A tryptophan, the only one in the target's sequence, sat on a helix at one end of the binding site. From there the site ran across arginine-bearing helices and a loop histidine to strands carrying both acidic and basic side chains. The target was a response regulator from a Deltaproteobacteria bacterium, possibly just one domain of it, and the binder was an antibody Fv. All structures and binding outcomes here were computed, and none was measured.

Target sequence: MDYSPDSMPVEKLRLVLVDDDVDLAMVTQAALEMEGIDVDVAHDGRAGLTLIDRVHPDVVVTDLIMPIADGLQLIQWLMARQGPPVIAISAVGSRLHAARELGAVEALVKPVHPGELAACARKVVRNAATAH

Starting binder: VH: EVQLQQSGPELVQPGASVKISCKTSGYTRDTRYIHWVKQSHGKSLEWIGGIDSYRGTASYKQSFKDKATLTVDKSSSTAYMELNSLTSEDSAVYYCATFTWKYWGQGTLVTVSA VL: DILLTQSPAILSVSPGERVSFSCRASQSVIFLLHWFQQRINGSPRLLIEYASELVSGIPSRFSGSGSGTDFTLTINSVESEDIADYYCQQTFGPTKTFGSGTKLEIK

Binder residues carry H: or L: for the heavy or light chain and are numbered sequentially along each chain. Residues without a prefix belong to the target. Each candidate was built on, and compared with, the reference: the best design up to that point.

## Candidate 1

With H:Y54K, H:F99T and L:P94D, predicted binding suffered badly. H:Tyr54 in CDR-H2 had grazed Pro9 and Glu11, H:Phe99 in CDR-H3 had rested on Asp53, Arg54 and His56, and L:Pro94 in CDR-L3 had met Arg81 and Gln82. No reliable complex emerged, so the new contacts were unknown and no single replacement could be blamed.

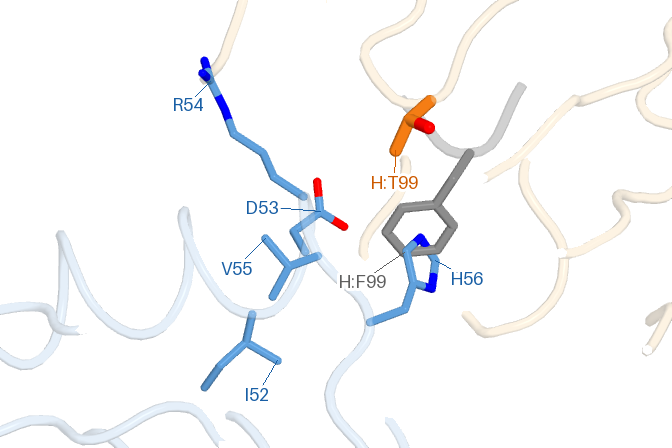
H:F99T near Asp53, Arg54 and His56, with the old side chain gray, the new one orange and target residues blue. Throughout, dashed lines are the polar contacts of just the one model drawn; a bond that most other predictions lack is treated as absent in the text.

## Candidate 2

Introducing H:R29T gave looser predicted binding. H:Arg29 in CDR-H1 had formed salt bridges with Asp38 and Asp40. Threonine instead lay against Arg14 and hydrogen-bonded to His56 through the backbone, while H:Tyr27 gained a hydrogen bond to Glu11. These neutral contacts apparently could not make up for a long cation reaching the acidic strand.

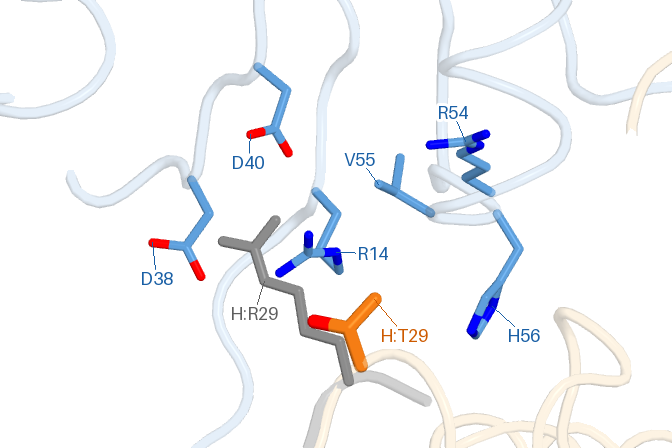
H:R29T with Arg14, Asp38, Asp40 and His56.

## Candidate 3

The H:Y33S, L:F31Y and L:Y50Q variant was expected to bind more weakly than the reference. In CDR-H1, serine scarcely reached His56, which H:Tyr33 had packed against. In CDR-L1, L:Tyr31 kept the phenylalanine's contact with Arg46 and hydrogen-bonded to its backbone, but left Leu49. In CDR-L2, L:Gln50 retained Thr50 and the hydrogen bond to Asp53, but lost the ring's packing on Asp53 and Arg54. Reduced packing was a plausible cause, though the three effects could not be separated.

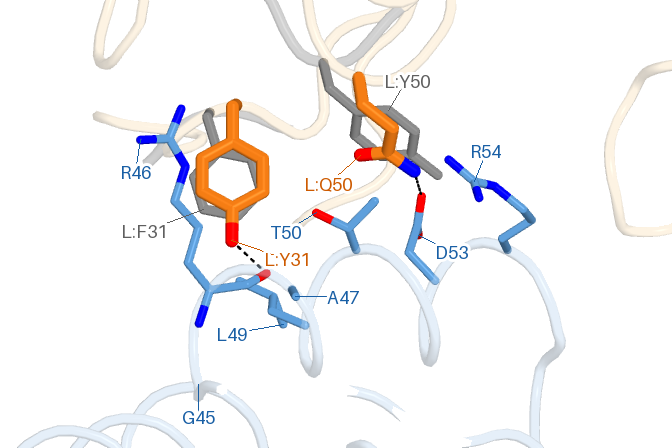
L:F31Y and L:Y50Q with Arg46, Leu49, Thr50, Asp53 and Arg54.

## Candidate 4

Modelled binding after L:F31Y, L:L32F and L:K96L was far weaker. L:Phe31 and L:Leu32 had both leaned on Leu49, while L:Lys96 in CDR-L3 had sat near the like-charged Arg81. Removing that repulsion might have helped, and enlarging two neighbors might have crowded the helix, but there was no trustworthy pose in which to check either idea.

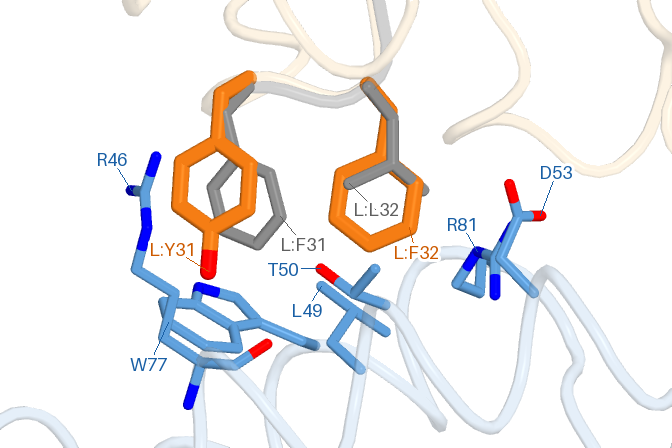
L:F31Y and L:L32F laid onto the earlier design's pose, near Arg46, Leu49 and Trp77.

## Candidate 5

For the H:T28H, H:T100V and L:L32H variant, predicted affinity fell sharply. H:Thr28 in CDR-H1 had no consistent target contact, H:Thr100 in CDR-H3 had touched Arg54, and L:Leu32 had met Leu49. A polar ring may have been a poor partner for that leucine, but the variant could not be placed with confidence, leaving the cause open.

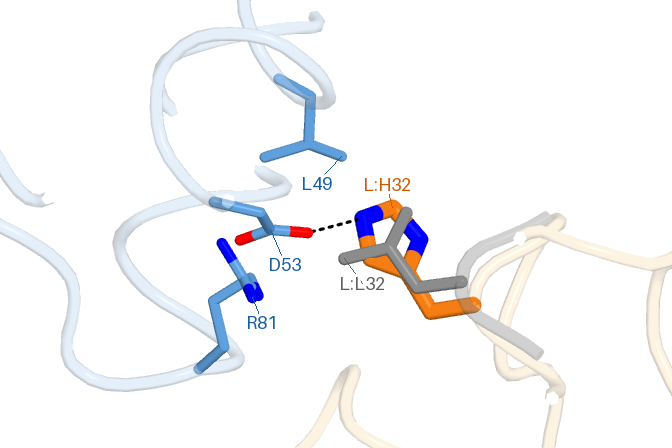
L:L32H with Leu49, Asp53 and Arg81.

## Candidate 6

The computed verdict on H:Y33N was that binding worsened. Asparagine traded the tyrosine's packing on His56 for a hydrogen bond to it, and L:Leu32 picked up a contact with Arg81. An interface hydrogen bond must compete with water, and this one seemed worth less than a longer side chain lying against the histidine.

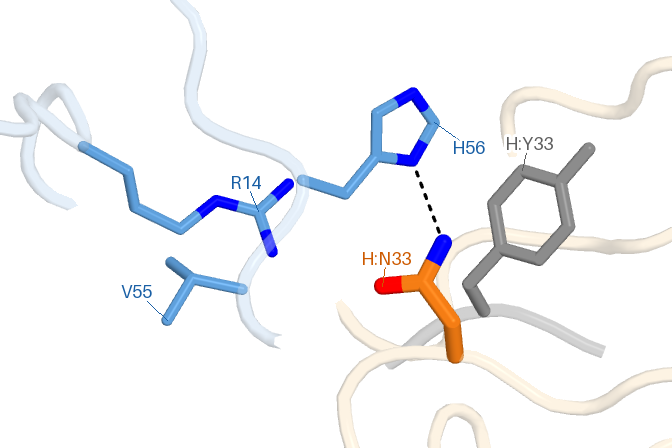
H:Y33N with Arg14, Val55 and His56.

## Candidate 7

As for L:Y50F, predicted binding was essentially unaffected. Removing the hydroxyl cost the hydrogen bond to Asp53, but the ring still covered Thr50, Asp53 and Arg54. This suggested that the ring supplied most of the position's value. With no clear gain, the reference kept its tyrosine.

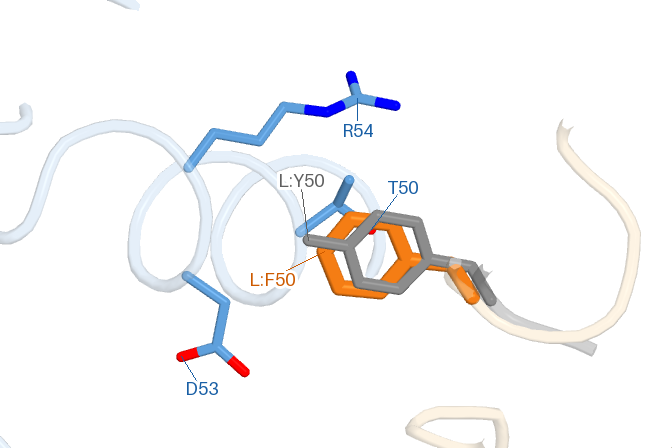
L:Y50F with Thr50, Asp53 and Arg54.

## Candidate 8

Introducing H:Y27M, H:R55K and L:Y50G led to much looser modelled binding. H:Tyr27 in CDR-H1 had touched Met8, and H:Arg55 in CDR-H2 had paired with Asp58. Lysine preserved that positive charge, whereas glycine removed the whole L:Tyr50 ring from the helix. The missing ring was a reasonable suspect, but three replacements and no dependable pose allowed no firm attribution.

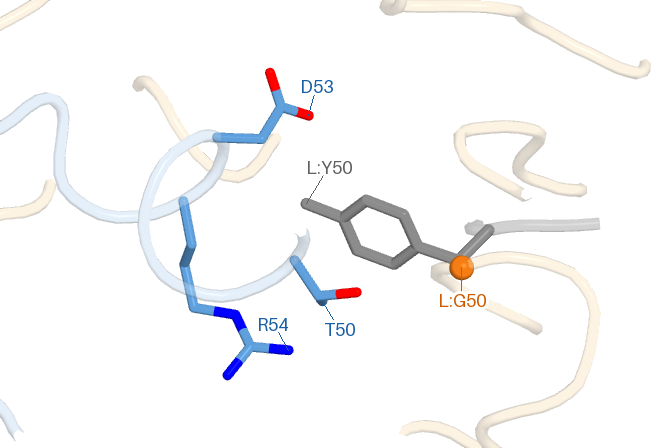
L:Y50G with Thr50, Asp53 and Arg54.

## Candidate 9

With H:R32W, H:D52L and L:F92D, binding was expected to be far weaker than the reference's. H:Arg32 in CDR-H1 had lain against Arg14 despite their like charges, and H:Asp52 in CDR-H2 had formed a salt bridge with it. L:Phe92 in CDR-L3 had nestled against Trp77, Ala80 and Arg81. The model did not settle on a complex, perhaps because the candidate both removed a charge pair and put a carboxylate at a largely nonpolar patch.

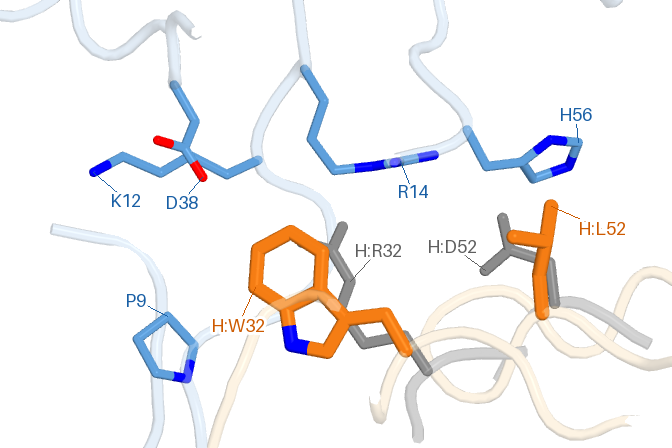
H:R32W and H:D52L with Lys12, Arg14, Asp38 and His56.

## Candidate 10

Predicted binding after L:L32I was weaker. Isoleucine met Leu49 just as leucine had, although the distant salt bridge between H:Arg29 and Asp38 disappeared. Branching closer to the backbone may have altered the fit, but the contacts offered no clear explanation.

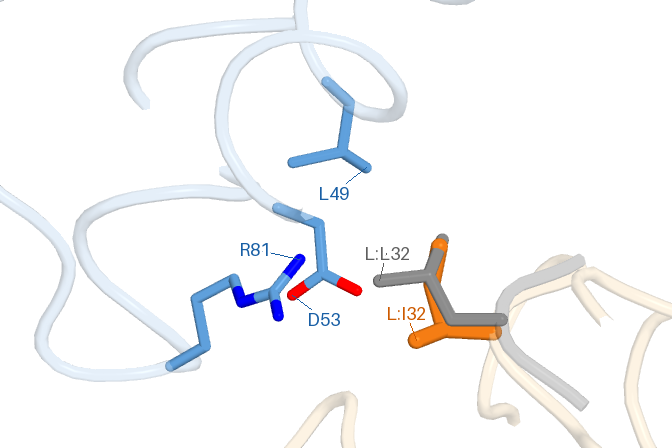
L:L32I with Leu49, Asp53 and Arg81.

## Candidate 11

For L:F31Y alone, computed affinity fell relative to the reference. Tyrosine stayed against Arg46 and added hydrogen bonds to the Arg46 backbone and to Thr50, while giving up the phenylalanine's contact with Leu49. The extra polar contacts brought no net benefit, possibly because a still larger ring fitted poorly against this helix.

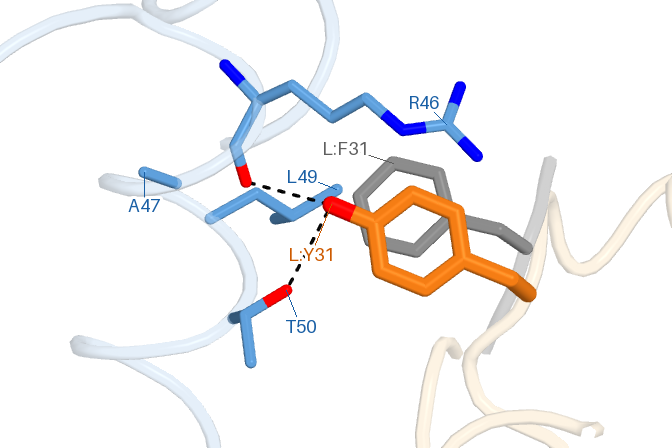
L:F31Y with Arg46, Leu49 and Thr50.

## Candidate 12

The predicted verdict on L:F31V was improved binding. Valine gave up the ring's contacts with Arg46 and Leu49 and only brushed Thr50. Elsewhere, L:Phe92 reached Leu49, L:Tyr50 hydrogen-bonded to the Arg54 backbone and H:Tyr27 to Glu11, although H:Arg29 lost Asp38. Together with the tyrosine result, this suggested that a smaller side chain let the surrounding loops sit better. L:F31V was carried forward in the new reference.

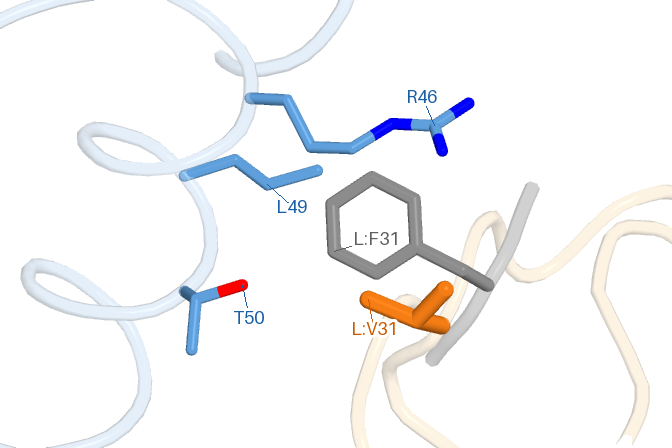
L:F31V with Arg46, Leu49 and Thr50.

## Candidate 13

With H:R29L, L:L32K and L:F92Q, modelled binding suffered heavily. In the updated reference, H:Arg29 had lain against the like-charged Arg14, L:Leu32 against Leu49 and Asp53, and L:Phe92 against Leu49, Trp77 and Ala80. No convincing pose was found. Putting two polar side chains at the hydrophobic patch was a plausible cause, though the loss of the arginine could also have contributed.

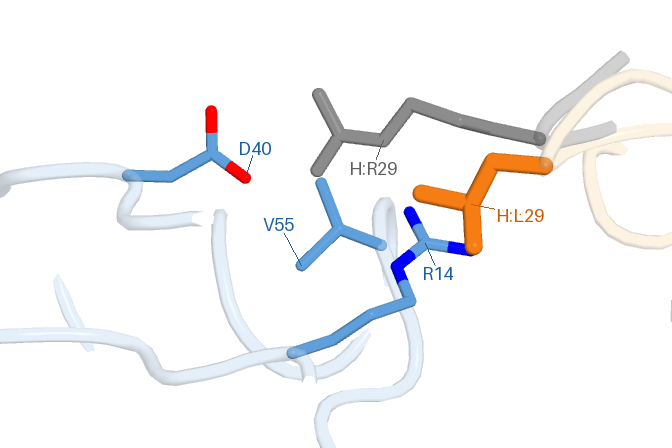
H:R29L laid onto the earlier design's pose, with Arg14, Asp40 and Val55.

## Candidate 14

Introducing H:Y54Q, L:T91R and L:P94L produced far looser predicted binding. H:Tyr54 had rested on Glu11, and L:Pro94 on Arg81 and Gln82. L:Thr91 in CDR-L3 had hydrogen-bonded to Asp53 and, through the backbone, to Arg81. A bulky cation beside Arg81, or a loop deprived of its stiffening proline, might have disturbed this arrangement, but the complex was too uncertain to tell.

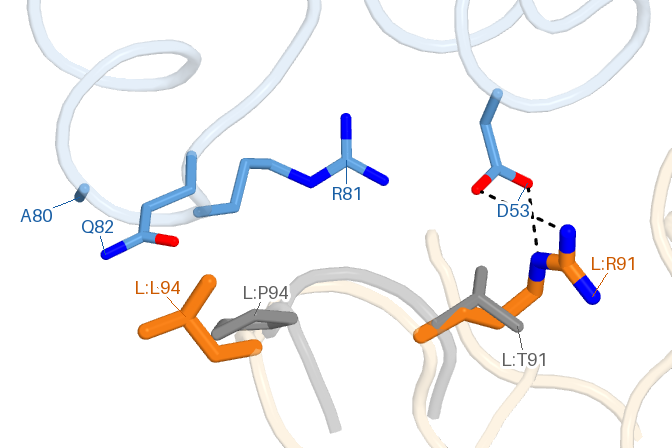
L:P94L and L:T91R with Asp53, Ala80, Arg81 and Gln82.

## Candidate 15

The H:T31S, H:Y33K and H:F99G variant was expected to bind far more strongly than the reference. H:Ser31 in CDR-H1, like the threonine before it, made no steady contact. H:Lys33 preserved the tyrosine's packing on His56, while H:Gly99 exchanged the phenylalanine's packing on that histidine for a backbone hydrogen bond. H:Arg29 regained Asp38 and H:Thr100 met Arg54, although H:Tyr27 lost its bond to Glu11.

Removing two rings may have let the CDR-H3 backbone approach His56, with lysine still long enough to lie against it. No replacement was tested alone, so the credit belonged to the set, and all three entered the new reference.

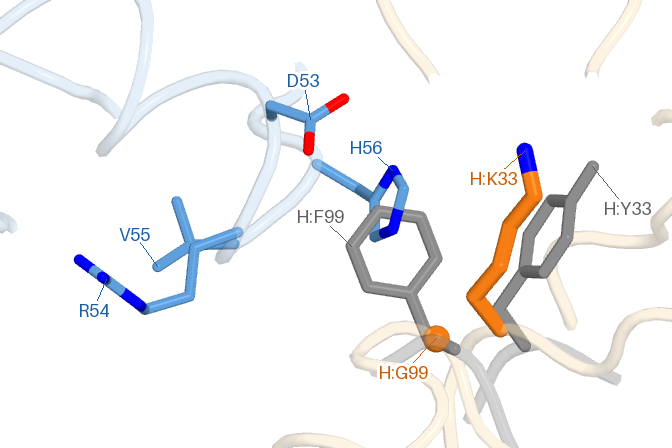
H:F99G and H:Y33K with Asp53, Arg54 and His56.

## Candidate 16

Computed binding after H:T100N was about the same. Asparagine lay against Arg54 as threonine had. H:Asp30 gained a contact with Arg54 and H:Lys74 a salt bridge with Glu11, while H:Arg32 left Glu11 and H:Gly99 lost its bond to His56. These shifts may have cancelled out, and threonine was retained.

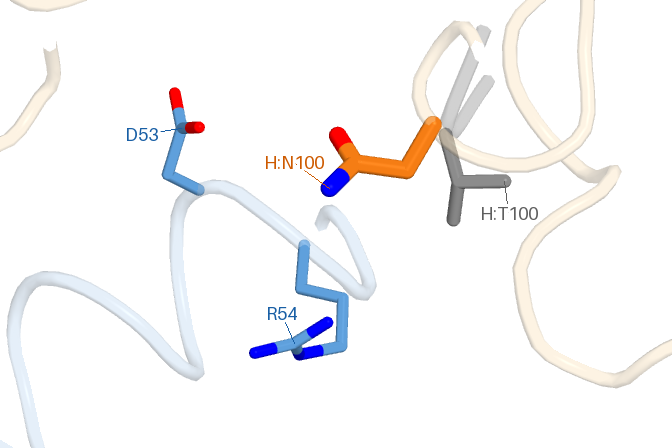
H:T100N with Asp53 and Arg54.

## Candidate 17

For the H:Y54F variant, predicted affinity stayed roughly level. Phenylalanine kept the ring's packing along Glu11, Lys12 and Leu13 but lost the hydrogen bond to the Leu13 backbone. As at L:Tyr50, the hydroxyl appeared dispensable, and the reference was left unchanged.

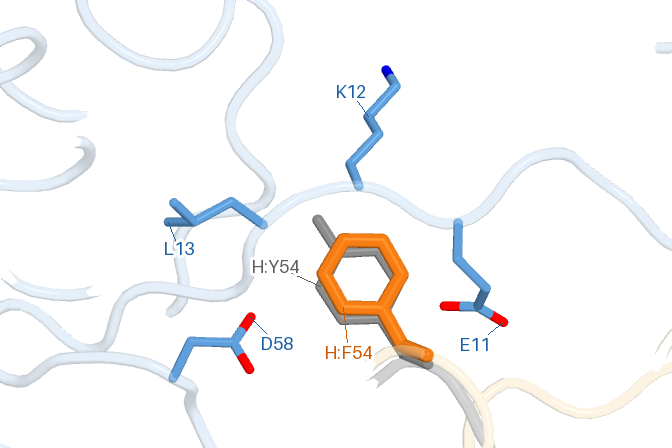
H:Y54F with Glu11, Lys12, Leu13 and Asp58.

## The resulting design

The best design was candidate 15, carrying L:F31V, H:T31S, H:Y33K and H:F99G. It was predicted to bind far better than the starting antibody, with a confidently modelled interface.

Final binder: VH: EVQLQQSGPELVQPGASVKISCKTSGYTRDSRKIHWVKQSHGKSLEWIGGIDSYRGTASYKQSFKDKATLTVDKSSSTAYMELNSLTSEDSAVYYCATGTWKYWGQGTLVTVSA VL: DILLTQSPAILSVSPGERVSFSCRASQSVIVLLHWFQQRINGSPRLLIEYASELVSGIPSRFSGSGSGTDFTLTINSVESEDIADYYCQQTFGPTKTFGSGTKLEIK

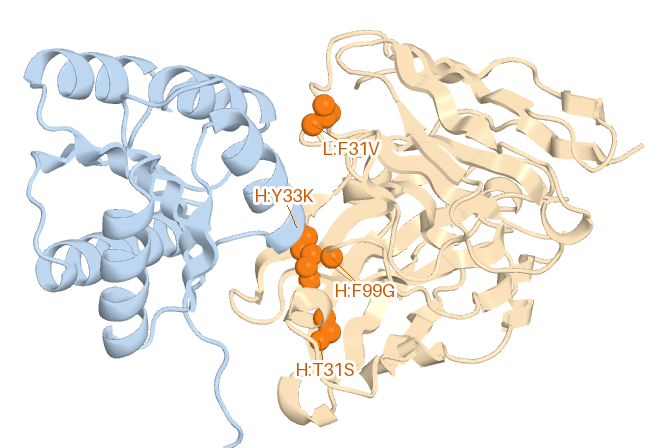
The whole final complex, with the target pale blue, the binder pale orange and the side chains that differ from the start as orange spheres.

On the target's helices, the predictions favored nonpolar cover for Leu49 and Trp77, supplied by L:Ile30, L:Leu32 and L:Phe92, alongside a small valine at L:31. They favored an aromatic ring at L:50 across Thr50, Asp53 and Arg54. The best model also paired Arg54 with L:Glu49 and L:Glu53, and held Arg81 with backbone hydrogen bonds from L:Thr91 and L:Phe92, although those interactions were never probed singly.

Around His56, the predictions favored a long side chain at H:33, with lysine there and glycine at H:99 supported only as part of a set. Arginine was preferred to threonine at H:29, facing Asp38 and Asp40. Either tyrosine or phenylalanine served at H:54 along the Glu11 to Leu13 loop, and either threonine or asparagine at H:100.

The predictions argued against a large ring at L:31, even the conservative isoleucine at L:32, and a short polar side chain at H:33. Polar replacements at L:32 or L:92 appeared only in combinations that fared very poorly, which made them suspect without isolating their cost. Overall, this target appeared to reward well-fitted packing and complementary charge more than added side-chain hydrogen bonds.